Interviewer: The target is a lipoprotein, or one domain of it: MKHRYAMLLVLLLMTGCATSPQAPEPRELAMAAPPEQTLREVVGLLMEEGYVIRRADADQGRVEAVLARWPGYRVEVMVTPEGQGSRTSLTATRSGRPLPPHTLDPLLAELQRRVGLAPR

The starting minibinder is: QSFFEMDDADPELFDEIVEEYQKKLEKVKSKKDLAKVRREFYKILEKKGFALKDKNGNKIPLTFDSYLKLLKQ

Here is the predicted structure of the unmutated complex.
Amino acid sequence: MKHRYAMLLVLLLMTGCATSPQAPEPRELAMAAPPEQTLREVVGLLMEEGYVIRRADADQGRVEAVLARWPGYRVEVMVTPEGQGSRTSLTATRSGRPLPPHTLDPLLAELQRRVGLAPR
Amino acid sequence: QSFFEMDDADPELFDEIVEEYQKKLEKVKSKKDLAKVRREFYKILEKKGFALKDKNGNKIPLTFDSYLKLLKQ
């Protein structure tokens, strides 16, 4: 019985105990447009849909926005390089709870329509 | 290099204003009134001291036109 095993157990518990119980489930979609173009279209589309943009950071490829009408979605969009295009990741909550998957798929489909037609 | 963010001086106040505003939106029945309610929302935020900041930290008025200008950069 000993101190070494107790210390190892504590370390294991601390490294393995973290649960992310309310992390929003991300939706990811590949985009034909480069990251900067995709990010600008994300901001523009969100504003057209009634969101207030809280932050847009091209260096991080990050947009944070809040829907200023019912049902009041809070969204975070990440845009990263992928090949000649980009990858868009959207997470969303309402009242601090993750939305069901696919709730904002119409938004993502419209985004892809705008940027997924990049020249071949 | 493009960057803008809303002033973070009081994030909890922002959330309260958004929640209160969403309650008002539930009473709106027409699309034209939705646009009017959105303009009033920006006015309330600006009255409460919120503003956009550009990459250099300069405050910009919190209006729909300001967002459009920033997107053109």
């Amino acid at each position: 019985m000993k101190h070494r095993y107790a210390m190892l157990l504590v370390l294991l518990l601390m490294t393995g105990c973290a649960t992310s119980p309310q992390a929003p489930e991300p939706r990811e979609l590949a985009m034909a447009a480069p990251p900067e173009q995709t990010l600008r279209e994300v901001v523009g589309l969100l504003m057209e849909e009634g969101y207030v943009i809280r932050r847009a950071d091209a260096d991080q490829g990050r947009v944070e926005a809040v829907l200023a009408r019912w049902p009041g979605y809070r969204v975070e969009v990440m845009v990263t390089p992928e090949g000649q295009g980009s990858r868009t990741s959207l997470t969303a909550t309402r009242s601090g709870r993750p939305l069901p998957p696919h709730t904002l798929d119409p938004l993502l489909a419209e985004l892809q329509r705008r940027v997924g037609l990049a020249p071949r | 290099q493009s960057f803008f963010e809303m002033d973070d001086a009081d994030p909890e106040l922002f959330d309260e204003i958004v929640e209160e505003y969403q309650k008002k939106l539930e009473k709106v029945k027409s699309k034209k009134d939705l646009a009017k309610v959105r303009r009033e929302f920006y006015k309330i935020l600006e009255k409460k001291g919120f503003a956009l900041k550009d990459k250099n930290g300069n405050k910009i008025p919190l209006t729909f036109d300001s967002y459009l200008k920033l997107l053109k950069q």

Where do they meet?

Designer: The binder's strand pairs with the target backbone at R54, A56 and A58, while its helices cover target M47, V52, I53 and A68. Every structure and outcome here is computed, not measured.

Interviewer: The first candidate swaps E to A at binder position 26 and L to F at 52. E26 rests on target W70; L52 has no steady partner. Does this sacrifice binding strength?

Designer: Yes, predicted strength falls, and no reliable pose emerges. Losing the W70 contact may matter, but neither swap is isolated.

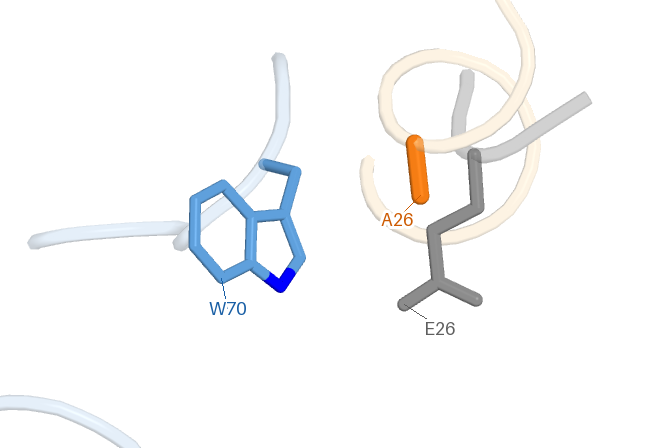
E to A at binder position 26 is overlaid on the earlier pose near target W70, with the old side chain gray, the new orange and the target blue. Throughout, dashed lines are the polar contacts of just the one model drawn; the text follows the consensus of the predictions, so the two can differ.

Interviewer: Do F to R at 3 and Y to F at 67 cost anything? F3 touches target D57; Y67 touches target M47 and I53, hydrogen-bonding to the latter's backbone.

Designer: Yes, predicted binding is weaker and the placement uncertain. Phenylalanine lacks the hydroxyl for that bond, a plausible cause.

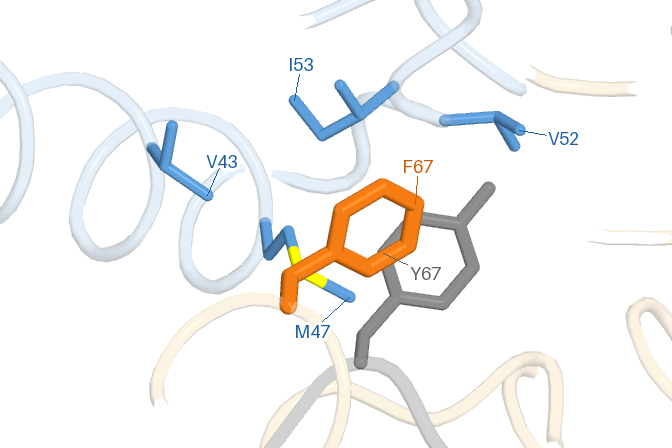
Y to F at binder position 67 appears with target V43, M47, V52 and I53.

Interviewer: Take L to Q at 34, Y to F at 42 and K to Q at 72. L34 has no steady contact, Y42 meets target V52, and K72 grazes target R40. Which way does binding move?

Designer: Downward, in the prediction. Without a trustworthy pose, the cause is unclear. The start remains the running best.

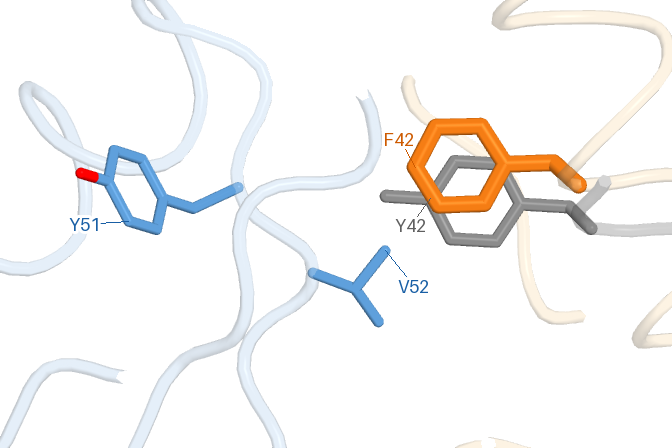
Y to F at binder position 42 appears with target Y51 and V52.

Interviewer: Now M to I at 6, F to Y at 14 and L to W at 34. M6 pairs with target R54, F14 touches target R54 and V66, and L34 is unengaged. Is strength sacrificed?

Designer: No, predicted strength improves, making this the running best. I6 keeps the pairing, Y14 keeps only R54, and W34 reaches target R69. Helix 1 adds contacts with target A68, W70 and G72, so broader coverage may help.

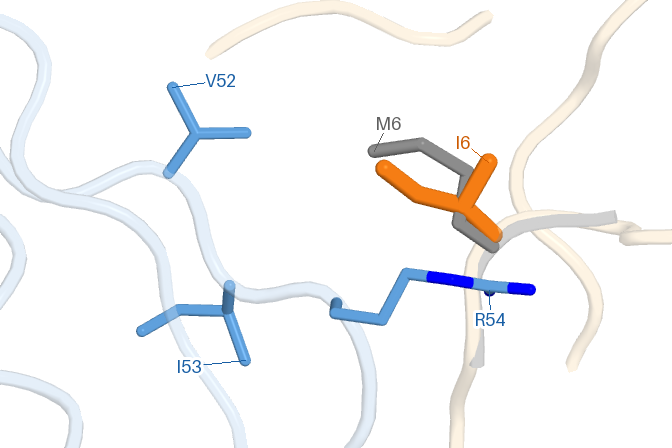
M to I at binder position 6 appears with target V52, I53 and R54.

Interviewer: Do W to R at 34 and F to Y at 64 cost anything? The old residues touch target R69 and M47, respectively.

Designer: No, modelled binding gains, and both carry forward. The pose shifts: R34 skims target E48, E49 and G50, Y64 stays on M47, and binder Y14 hydrogen-bonds to target R54. Arginine may suit that acidic helix end.

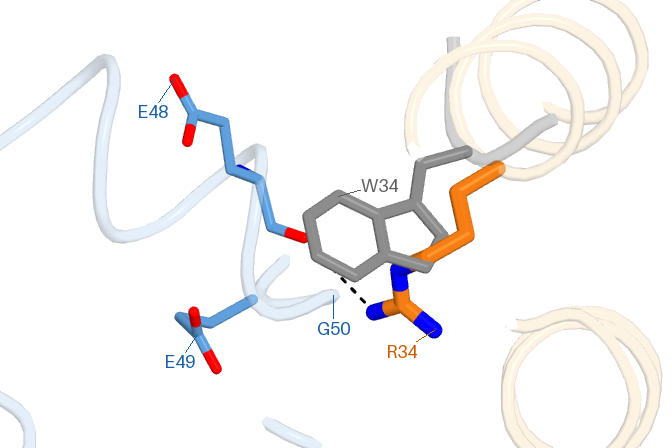
W to R at binder position 34 appears with target E48, E49 and G50, the old binder overlaid on the new pose.

Interviewer: Consider F to L at 3, E to Q at 5 and Y to V at 42. F3 lies against target R55 and D57, E5 salt-bridges R55, and Y42 meets target M47. Which direction?

Designer: Steeply downward in predicted binding, with no dependable pose. Removing two rings and a complementary charge may each contribute.

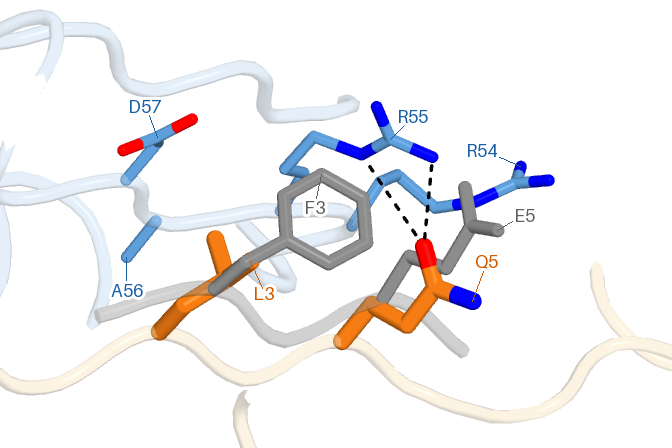
F to L at binder position 3 and E to Q at 5 appear with target R54 through D57.

Interviewer: Next, F to Y at 3, D to P at 7 and Y to F at 14. F3 touches target R55 and D57, D7 lacks a partner, and Y14 hydrogen-bonds to target R54. Does strength suffer?

Designer: No, computed strength improves, giving a new running best. Y3 keeps both contacts, P7's backbone bonds to R54, and F14 covers target V52, R54 and V66. Proline may steady the loop leaving the strand.

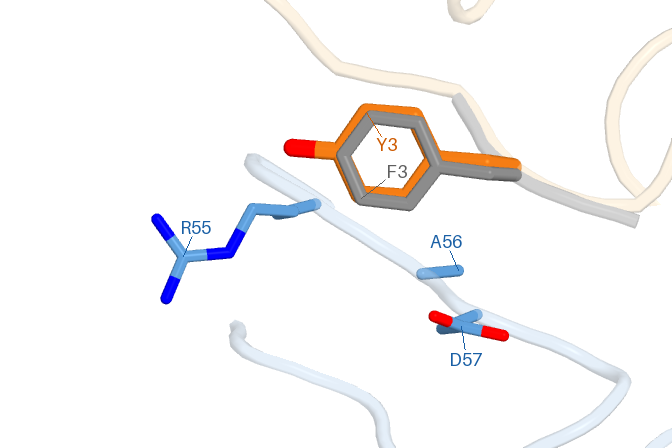
F to Y at binder position 3 appears with target R55, A56 and D57.

Interviewer: Is there a cost to F to E at 4, Y to L at 21 and Q to M at 22? F4 pairs with target A56, Y21 touches target G50, and Q22 bonds to G50's backbone and meets target L67.

Designer: Yes, a large predicted loss, with the pose unresolved. Charge at a nonpolar contact and a missing hydrogen bond are both suspects.

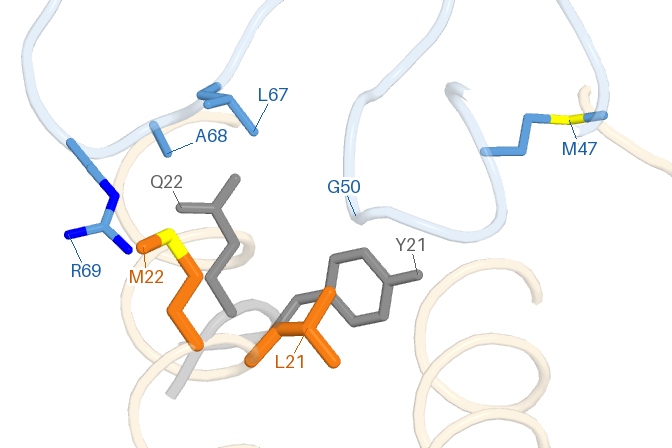
Y to L at binder position 21 and Q to M at 22 are overlaid on the earlier pose near target G50, L67 and A68.

Interviewer: Which direction for E to Y at 26 and R to F at 38? E26 salt-bridges target R69; R38 brushes target M47 and E48.

Designer: Far downward, as modelled. Y26 holds no steady contact, and F38 only grazes target G50, Y51 and V52, apparently poor compensation for the salt bridge.

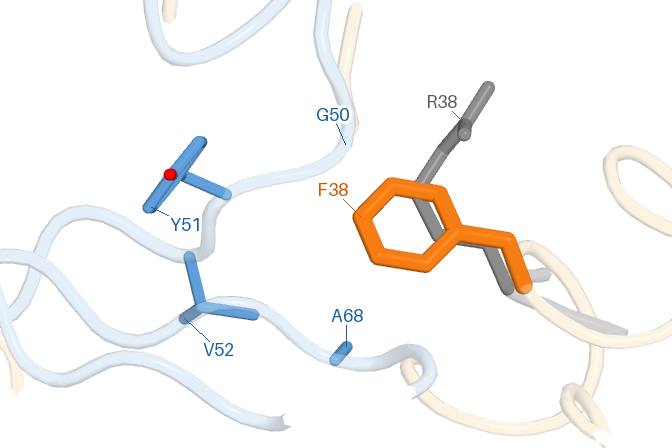
R to F at binder position 38 appears with target G50, Y51, V52 and A68, the old binder overlaid on the new pose.

Interviewer: Do P to A at 7, Y to D at 21 and Q to E at 73 sacrifice strength? P7 bonds to target R54, Y21 touches target G50, and Q73 skims target E36.

Designer: Yes, predicted strength drops sharply. A7 and D21 disengage, E73 grazes target R40, and binder I6 loses a bond to R54. A looser loop or the missing ring could be responsible.

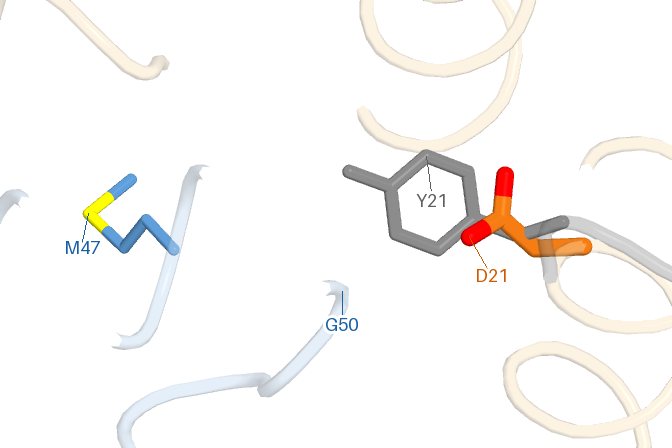
Y to D at binder position 21 appears with target M47 and G50.

Interviewer: Do V to L at 18 and R to F at 38 cost anything? V18 sits on target V52 and A68; R38 brushes target M47 and E48.

Designer: Yes, expected binding weakens. L18 meets target V66 and A68, and F38 meets M47 and V52. Those contacts don't explain it, though both candidates with F38 lose ground.

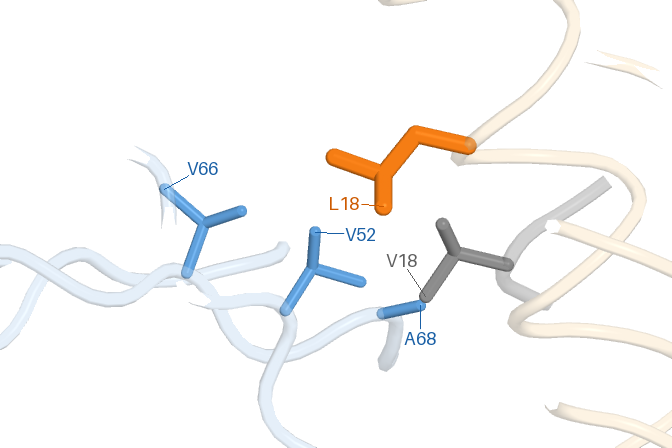
V to L at binder position 18 appears with target V52, V66 and A68.

Interviewer: Take F to Y at 4, D to K at 8 and Y to M at 64. F4 pairs with and rests on target A56, D8 salt-bridges target R54, and Y64 touches target M47 and bonds to E48. Which direction?

Designer: Downward: predicted binding deteriorates. Y4 keeps only the backbone pairing, M64 keeps only M47, and K8 approaches target R54 and R74, where repulsion is likely.

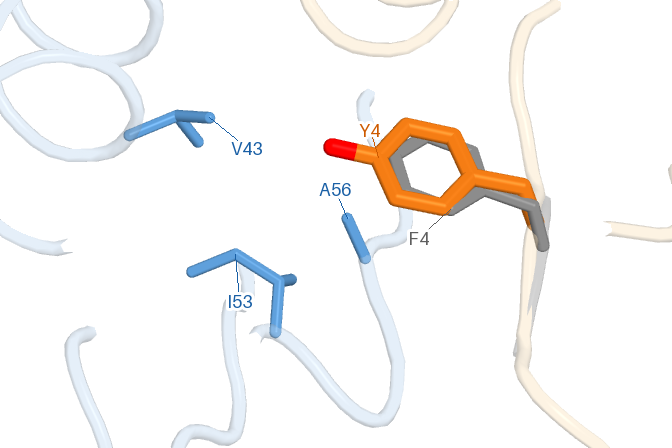
F to Y at binder position 4 appears with target V43, I53 and A56.

Interviewer: Do D to W at 8 and F to W at 14 sacrifice strength? D8 has that salt bridge; F14 covers target V52, R54 and V66.

Designer: Yes, computed strength declines. Both tryptophans touch R54 and W14 retains V52, but the salt bridge and V66 contact disappear, which may explain it.

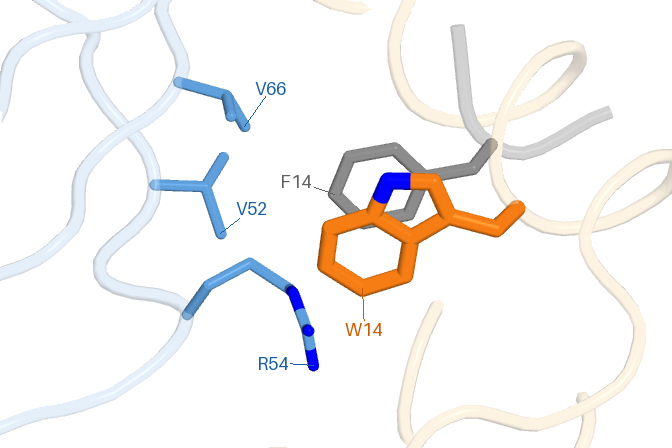
F to W at binder position 14 appears with target V52, R54 and V66.

Interviewer: Any cost to F to Y at 14, R to K at 34 and F to N at 41? F14 covers the same patch, R34 bonds to target E48's backbone, and F41 presses on target V52.

Designer: Yes, a heavy one in the prediction. Y14 keeps the contacts, but K34 lets go and N41 scarcely reaches V52, so those two look likelier causes.

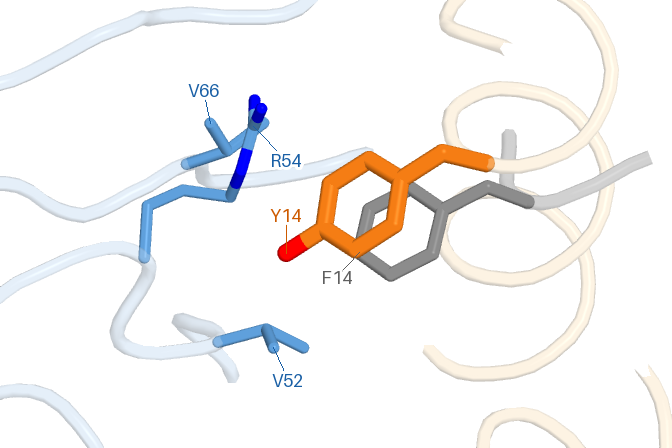
F to Y at binder position 14 appears with target V52, R54 and V66.

Interviewer: Which direction for V to L at 18 and K to I at 53? V18 touches target V52 and A68; binder K53, in a loop, has no steady partner.

Designer: Upward: predicted binding improves, and this becomes the running best. L18 keeps both contacts, binder I53 stays unengaged, and binder L71 adds target L39. Leucine may fit better while binder R38 remains, but neither swap is isolated.

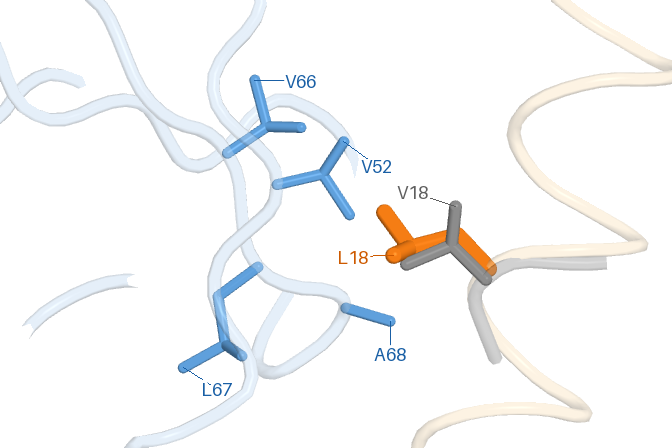
V to L at binder position 18 appears with target V52, V66, L67 and A68.

Interviewer: Consider S to A at 2, L to W at 18 and Q to D at 22. S2 bonds to target A58 and D59, L18 covers target V52 and A68, and Q22 bonds to target R69's backbone. Is strength sacrificed?

Designer: Yes, severely, by prediction, and no convincing pose remains. Tryptophan may crowd the patch while the other swaps remove hydrogen bonds.

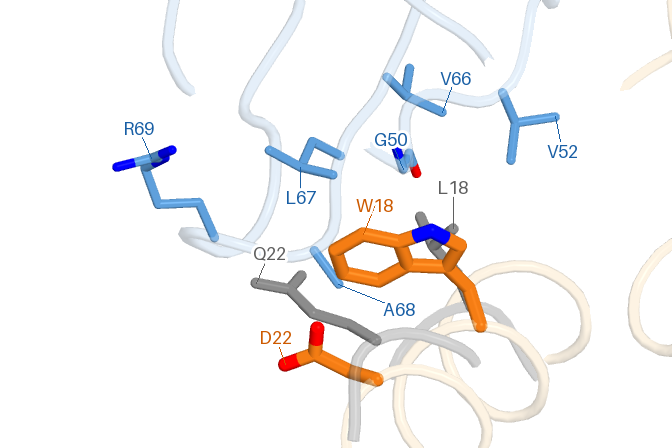
L to W at binder position 18 and Q to D at 22 are overlaid on the earlier pose near target V52, A68 and R69.

Interviewer: Do I to F at 6, F to H at 14 and L to V at 71 cost anything? I6 pairs with target R54, F14 touches target R54 and V66, and L71 meets target L39, R40 and V43.

Designer: Yes, modelled binding falls greatly, and the placement is uncertain. Polar histidine and shorter valine may weaken two nonpolar contacts.

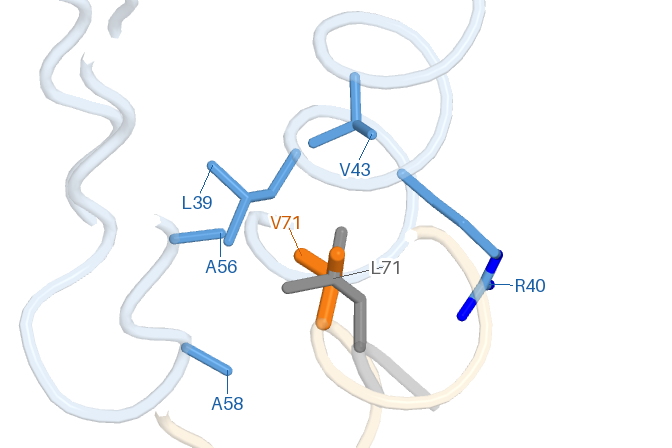
L to V at binder position 71 appears with target L39, R40, V43, A56 and A58.

Interviewer: Which design is best overall?

Designer: The one carrying Y3, I6, P7, L18, R34, I53 and Y64, with F14 restored. It is predicted to bind far better than the start, with a confident interface.

Its sequence is: QSYFEIPDADPELFDEILEEYQKKLEKVKSKKDRAKVRREFYKILEKKGFALIDKNGNKIPLTYDSYLKLLKQ

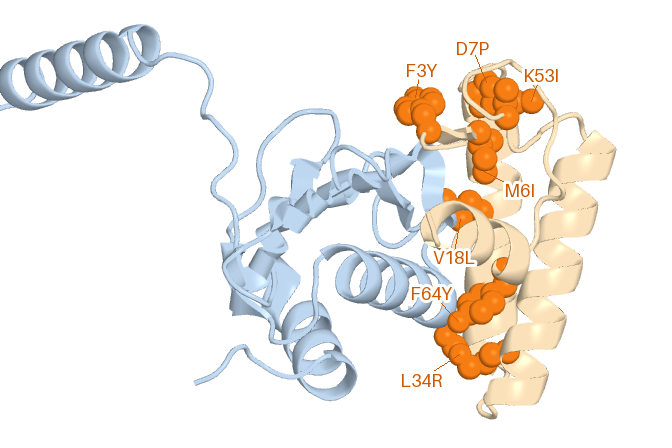
The final complex shows the target pale blue, the binder pale orange and side chains differing from the start as orange spheres.

Interviewer: What does this target want from a binder?

Designer: The swaps come in groups, so individual preferences are inferred. The predictions favor backbone pairing along target R54 to A58, with aromatics at binder positions 3 and 4, proline at 7, and acids at 5 and 8 facing target R55 and R54.

They favor nonpolar binder residues F14, L18 and F41 over target V52, V66 and A68, and binder L71 against target L39 and V43. Hydrogen-bond donors border this packing: binder Q22 to target R69, binder R34 and Y64 to target E48, and binder Y67 to target I53, with both tyrosines covering target M47.

On the binder, they disfavor positive charge at 8, acids at 4, 21 or 22, tryptophan at 14 or 18, phenylalanine at 38, and smaller side chains at 41 or 71.